Side-chain replacements in a minibinder against sarcosine oxidase subunit gamma

A tryptophan on a beta strand marked the binding site, with proline-containing loops and an arginine-rich strand completing much of the surface. The target was the gamma subunit of bacterial sarcosine oxidase, and the binder was a helical minibinder of 67 residues. All structures and binding outcomes here were predicted by computer rather than measured, with designs ranked by how a model scored their interfaces.

Target sequence: MARSARARRCACTIWGRASPRASRSCRSSTPRERAFMVEPSEWPAPIEAAGLAVRMEEGMQAATLRYFEPGGAFAAAVREASGAALPQPLEAAQSADGQLTLAWCSPTETLLLTPSAERLAQLEARLASAPDGCLVNLSGGLEVLRVTGERLAELLSCLGGTASVPRPGEARRSRVADVPVLALSVRPGEALLLVDRAYAEHLMGWIRETLLDFEGA

Starting binder sequence: HKMTIEELVKQLVEEYAPGELTDEEVEEGYQLYSEGGFNSFYEDPEEAAEDAFEFVKDYAKMKRYNQ

In the starting model, the binder's second helix, third helix and the loop between them faced the target. Each variant was made from the best design so far, and a replacement was carried forward only if it ranked higher.

Phenylalanine in place of Tyr16, in the binder's first helix, left predicted binding about the same. The tyrosine had no steady contact with the target, whereas the phenylalanine, lacking the hydroxyl, rested against target Arg21. Elsewhere, binder Tyr42 lost its hydrogen bond to the backbone of target Arg17. The gain and loss may have offset each other, and Tyr16 stayed.

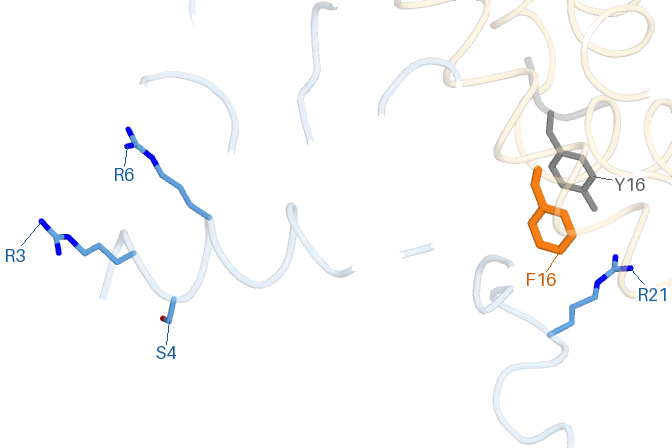
Phenylalanine in place of Tyr16, with the old side chain in gray, the new one in orange, and target Arg3, Ser4, Arg6 and Arg21 in blue. The close-ups each come from a single predicted structure, whose polar contacts are dashed; the text counts only contacts that most of the models share.

With proline in place of Phe53, in the third helix, the binder came out behind in the prediction. Phe53 had made no lasting contact with the target, yet the variant could not be placed with confidence. Proline lacks the amide hydrogen needed for helical hydrogen bonding, so it probably disturbed a helix that carried several interface residues.

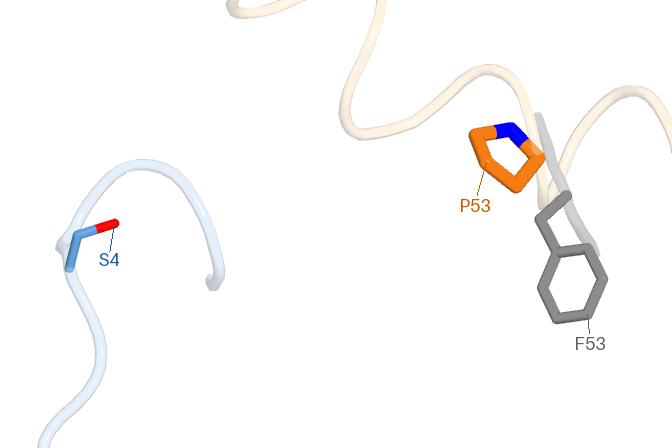
Proline in place of Phe53, shown with target Ser4.

Glutamine in place of Ala17, in the loop after the binder's first helix, made no real difference to the score. Neither side chain engaged the target consistently, so the longer, polar glutamine apparently had no partner to exploit. The alanine was retained.

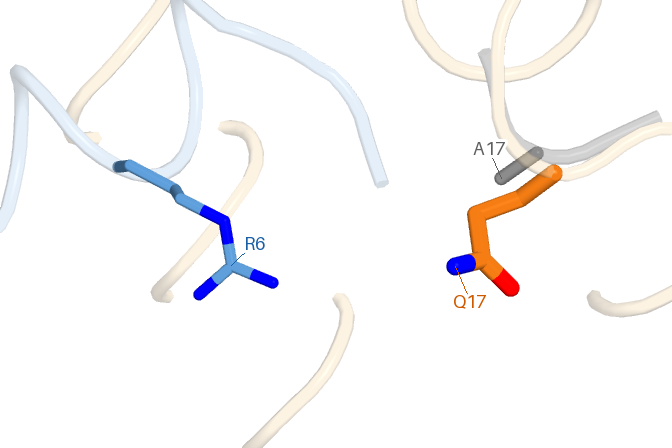
Glutamine in place of Ala17, shown with target Arg6.

A variant with glutamate in place of Asp58, in the third helix, came out level with the starting design. The aspartate had lain against target Pro107 and Thr108. Glutamate, one methylene longer, instead formed a salt bridge with target Arg17 and a hydrogen bond to Thr108. Trading packing for polar contacts seemed an even exchange, and Asp58 remained.

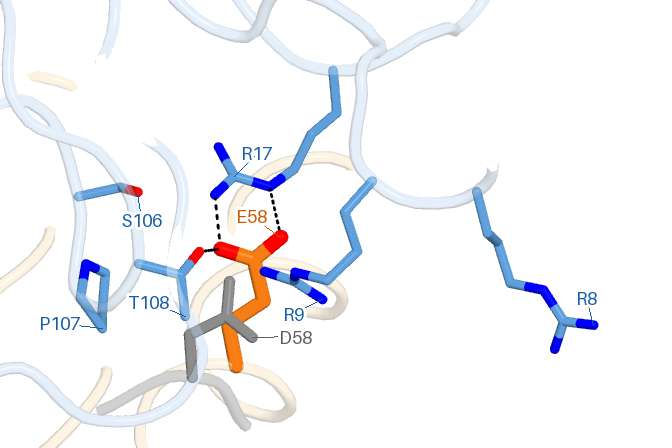
Glutamate in place of Asp58, among target Arg8, Arg9, Arg17, Ser106, Pro107 and Thr108.

Alanine in place of Tyr65, near the end of the third helix, was predicted neither to boost nor to diminish binding. The tyrosine had covered target Glu69, Gly71 and Gly72 and hydrogen-bonded to the Gly71 backbone. Alanine touched only Glu69, and the binder shifted on the target. Those extra loop contacts apparently added little, or the shift made up for them. The replacement was not adopted.

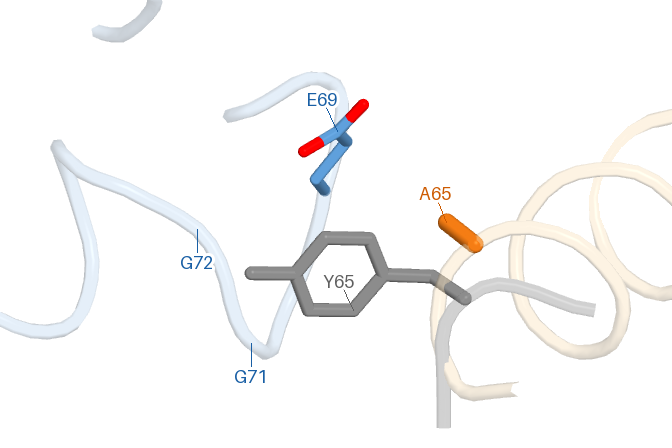
Alanine in place of Tyr65, beside target Glu69, Gly71 and Gly72.

Isoleucine in place of Phe55, also in the third helix, was far inferior by the score. The phenyl ring had sat against target Trp104, Ser106 and Pro107, and without it the model found no reliable binding arrangement. Isoleucine is hydrophobic too, but it is shorter and branches close to the backbone. It probably could not supply the broad, flat face that suits tryptophan and proline rings.

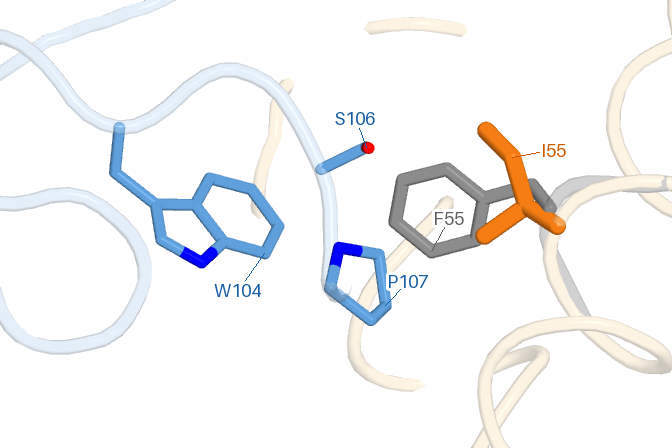
Isoleucine in place of Phe55, with target Trp104, Ser106 and Pro107.

Alanine in place of Gly36, at the end of the second helix, came out ahead in the prediction. Both residues made a backbone-to-backbone hydrogen bond with target Arg173, but the alanine also reached target Trp104. The binder moved, and its Phe38 lost contact with that tryptophan. The benefit may have come from the new packing or from alanine's stronger helical preference steadying the bonded backbone. This variant became the best design so far.

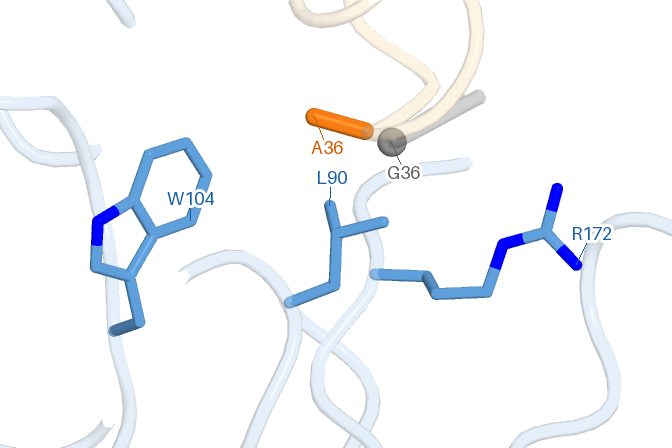
Alanine in place of Gly36, near target Leu90, Trp104 and Arg172.

On that background, aspartate in place of Glu43, in the loop between the second and third helices, was predicted to boost binding. Glu43 had been close to the like-charged target Asp178 in the starting model, but in this comparison neither acid held a steady contact. Binder Phe41 lost its backbone hydrogen bond to target Arg175, and binder Asp58 lost a salt bridge with target Arg8. The contacts did not explain the gain. Asp43 was carried forward with Ala36.

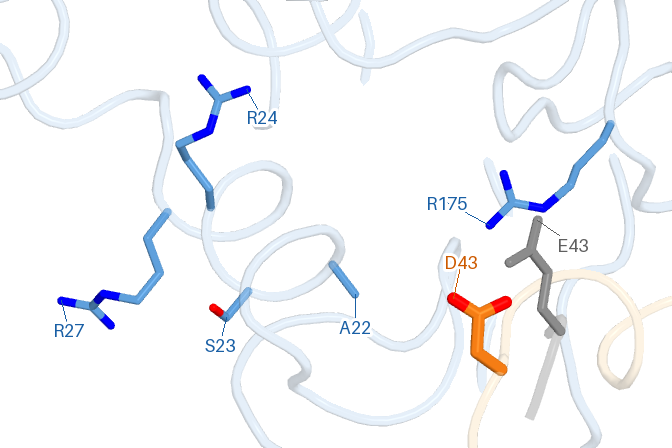
Aspartate in place of Glu43, shown with target Ala22, Ser23, Arg24, Arg27 and Arg175.

Arginine in place of Tyr59, in the third helix, put the binder far behind in the prediction. The tyrosine had only grazed target Pro107, yet the variant gave no trustworthy complex, so lost contact alone was a poor explanation. The ring may have supported the binder's own fold, or an added positive charge may have been unwelcome near so many target arginines.

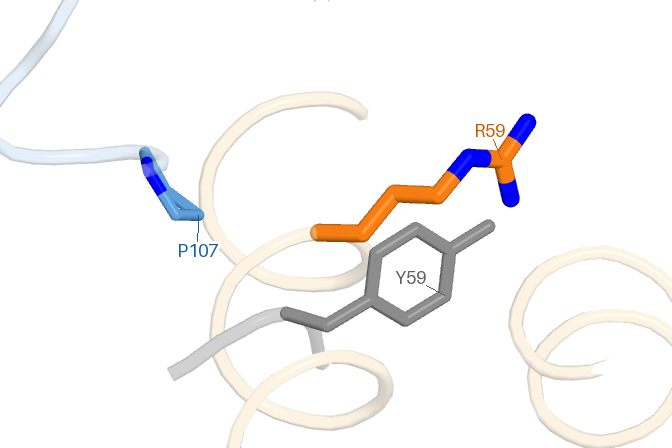
Arginine in place of Tyr59, next to target Pro107.

Tryptophan in place of Leu32, in the second helix, was predicted to diminish binding greatly. Leucine had nestled among target Pro89, Leu90 and Trp104, while the tryptophan variant had no dependable placement. This nonpolar patch was likely filled already, with too little room for an indole ring.

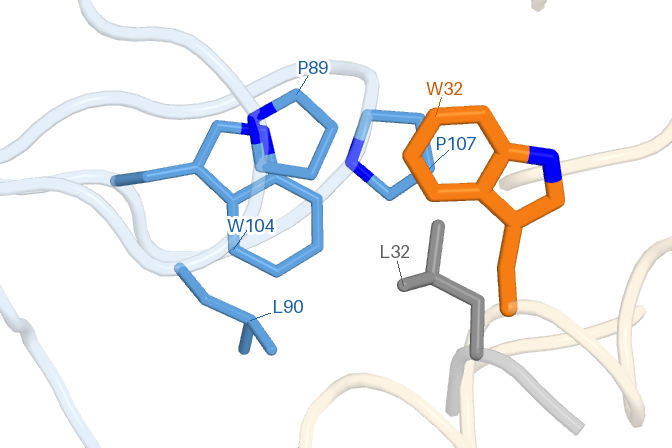
Tryptophan in place of Leu32, with target Pro89, Leu90, Trp104 and Pro107.

By the score, glutamate in place of Gly37, just after the second helix, was much inferior. The glycine had made only glancing contact with target Arg173. Although an acid could in principle pair with that arginine, the model could not settle on a bound position. Glycine often ends a helix with backbone angles that other residues adopt poorly, and this turn may have depended on them.

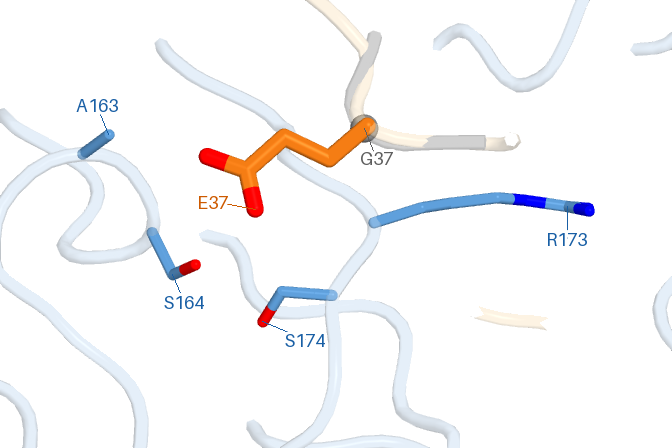
Glutamate in place of Gly37, near target Ala163, Ser164, Arg173 and Ser174.

Further along the same binder loop, tryptophan in place of Ser40 came out far behind the best design so far. The serine had formed a backbone hydrogen bond with target Arg175. Tryptophan leaned on target Ser174 and Arg175 but lacked that bond. Its bulk may have kept the loop from lying properly along the strand.

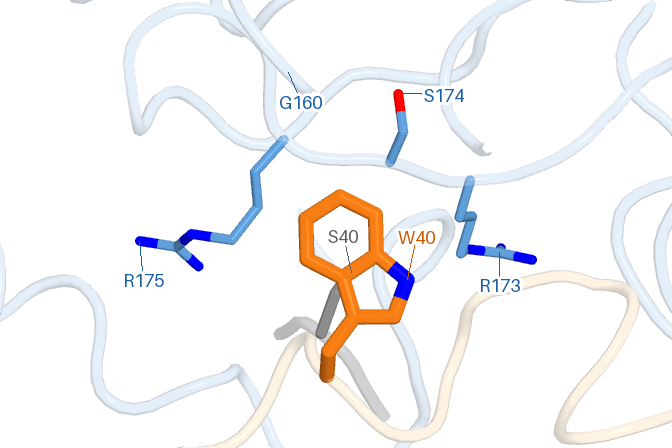
Tryptophan in place of Ser40, beside target Gly160, Arg173, Ser174 and Arg175.

Proline in place of Ser40 also sharply diminished predicted binding. The bond to target Arg175 disappeared with no stable contact replacing it, and binder Glu35 came away from target Leu90. Since a bulky residue and a rigid one both lost the bond and fared badly, the loop probably needed a small, adaptable residue here. Serine was kept.

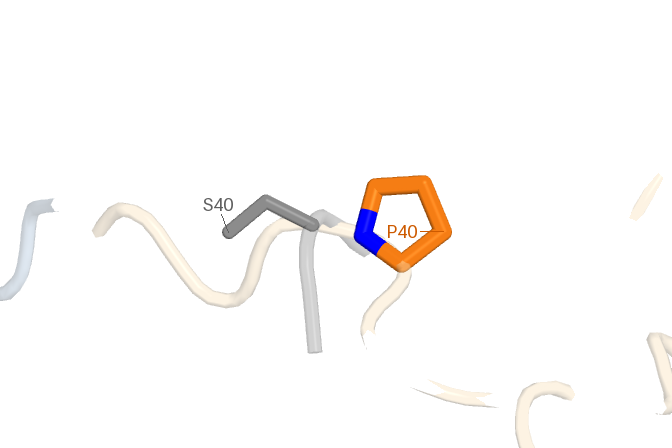
Proline in place of Ser40, with the old binder laid onto the new pose and no target residue near enough to be drawn.

Alanine in place of Phe38, in the same loop, proved far superior by the score. The phenylalanine had contacted target Gly16 and Arg173, and alanine kept only Arg173. The binder repositioned, and its Phe41 gained packing against target Ile14 and Val181 and recovered the backbone hydrogen bond to Arg175. In exchange, binder Ala36, Phe41 and Tyr65 lost contact with target Trp104, Ser174 and Gly72, respectively. Removing one ring plausibly let the other seat more fully. With Ala36, Ala38 and Asp43, this became the best design so far.

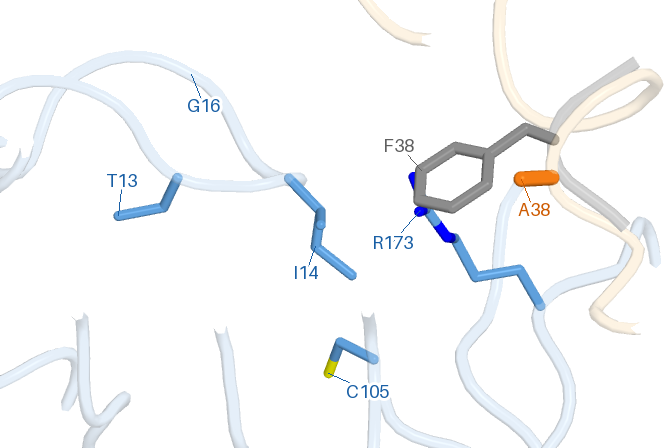
Alanine in place of Phe38, among target Thr13, Ile14, Gly16, Cys105 and Arg173.

Isoleucine in place of Phe55, tried on this new background, again came out far behind in the prediction. The ring had still rested on target Trp104, Ser106 and Pro107, and the complex once more became uncertain without it. The same result in two backgrounds strengthened the inference that this patch preferred an aromatic face.

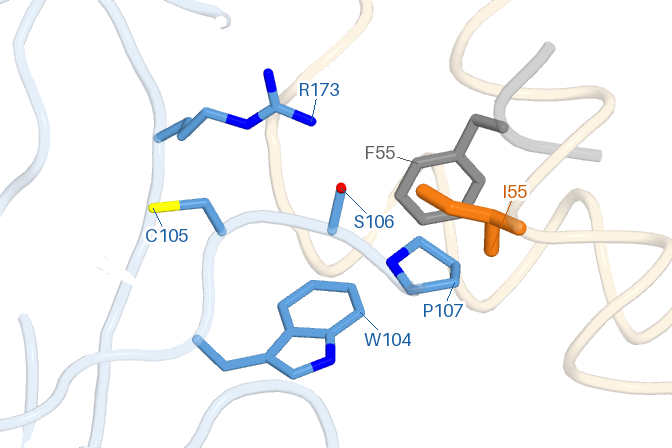
Isoleucine in place of Phe55, with target Trp104, Cys105, Ser106, Pro107 and Arg173.

With leucine in place of Asp43, in the binder loop, the score was essentially unchanged. By now the aspartate formed a salt bridge with target Arg175, and leucine packed against that arginine instead. Binder Tyr65 lost both its packing and its hydrogen bond at target Gly71. Arginine offers a charged tip and an aliphatic stem, which may explain why either partner served. Asp43 stayed.

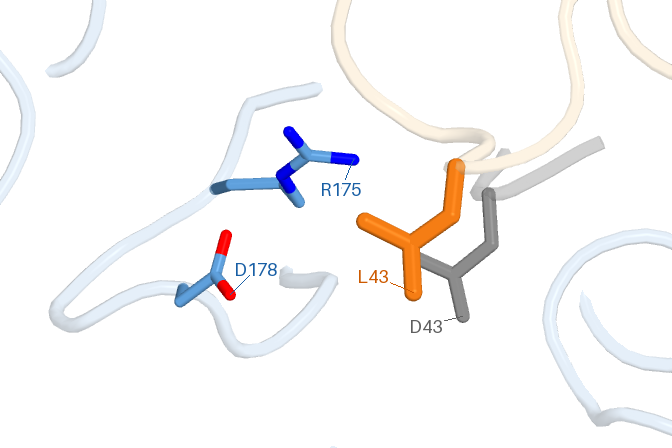
Leucine in place of Asp43, beside target Arg175 and Asp178.

The best design overall carried alanine in place of Gly36, alanine in place of Phe38 and aspartate in place of Glu43. It came out far ahead of the start in the prediction, and its interface was modelled with confidence.

Final binder sequence: HKMTIEELVKQLVEEYAPGELTDEEVEEGYQLYSEAGANSFYDDPEEAAEDAFEFVKDYAKMKRYNQ

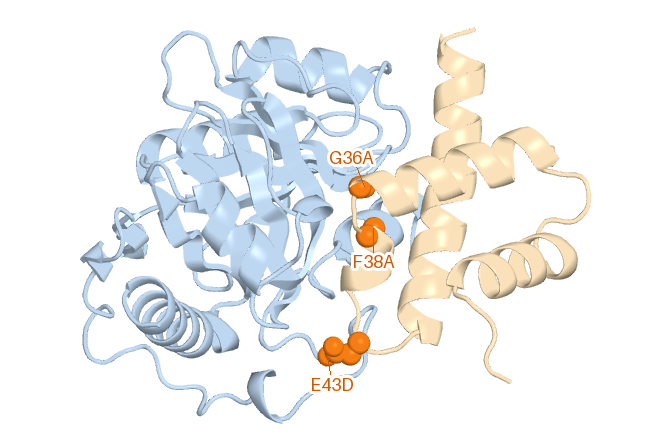
The whole final complex, with the target in pale blue, the binder in pale orange and the side chains that differ from the start as orange spheres.

The predictions favored a binder that covered two parts of this target. On the nonpolar patch formed by target Pro89, Leu90, Trp104 and Pro107, they preferred leucine to the larger tryptophan at binder position 32, and phenylalanine to isoleucine at 55. Binder Met62, never varied, extended this packing to target Pro70 and Pro89. Either acid served at binder position 58 when tested, and in the final model Asp58 paired with target Arg9 and hydrogen-bonded to Thr108.

Along the target strand from Arg172 to Arg175, the favored design made backbone hydrogen bonds through binder Glu35, Ala36 and Phe41. The Phe41 side chain lay against target Ile14, Trp15, Arg173, Pro180 and Val181, while binder Tyr42 and Asp51 gave Arg173 a hydrogen bond and a salt bridge, though none of these side chains was tested by replacement. The predictions favored small residues in this part of the binder: alanine at 36 and 38, glycine at 37 and serine at 40. Position 43 did better with aspartate than glutamate and later accepted leucine, while positions 16, 17 and 65 tolerated the replacements tried. The predictions weighed against bulk at 32, 38 or 40, proline at 40 or 53, glutamate at 37, isoleucine at 55 and arginine at 59.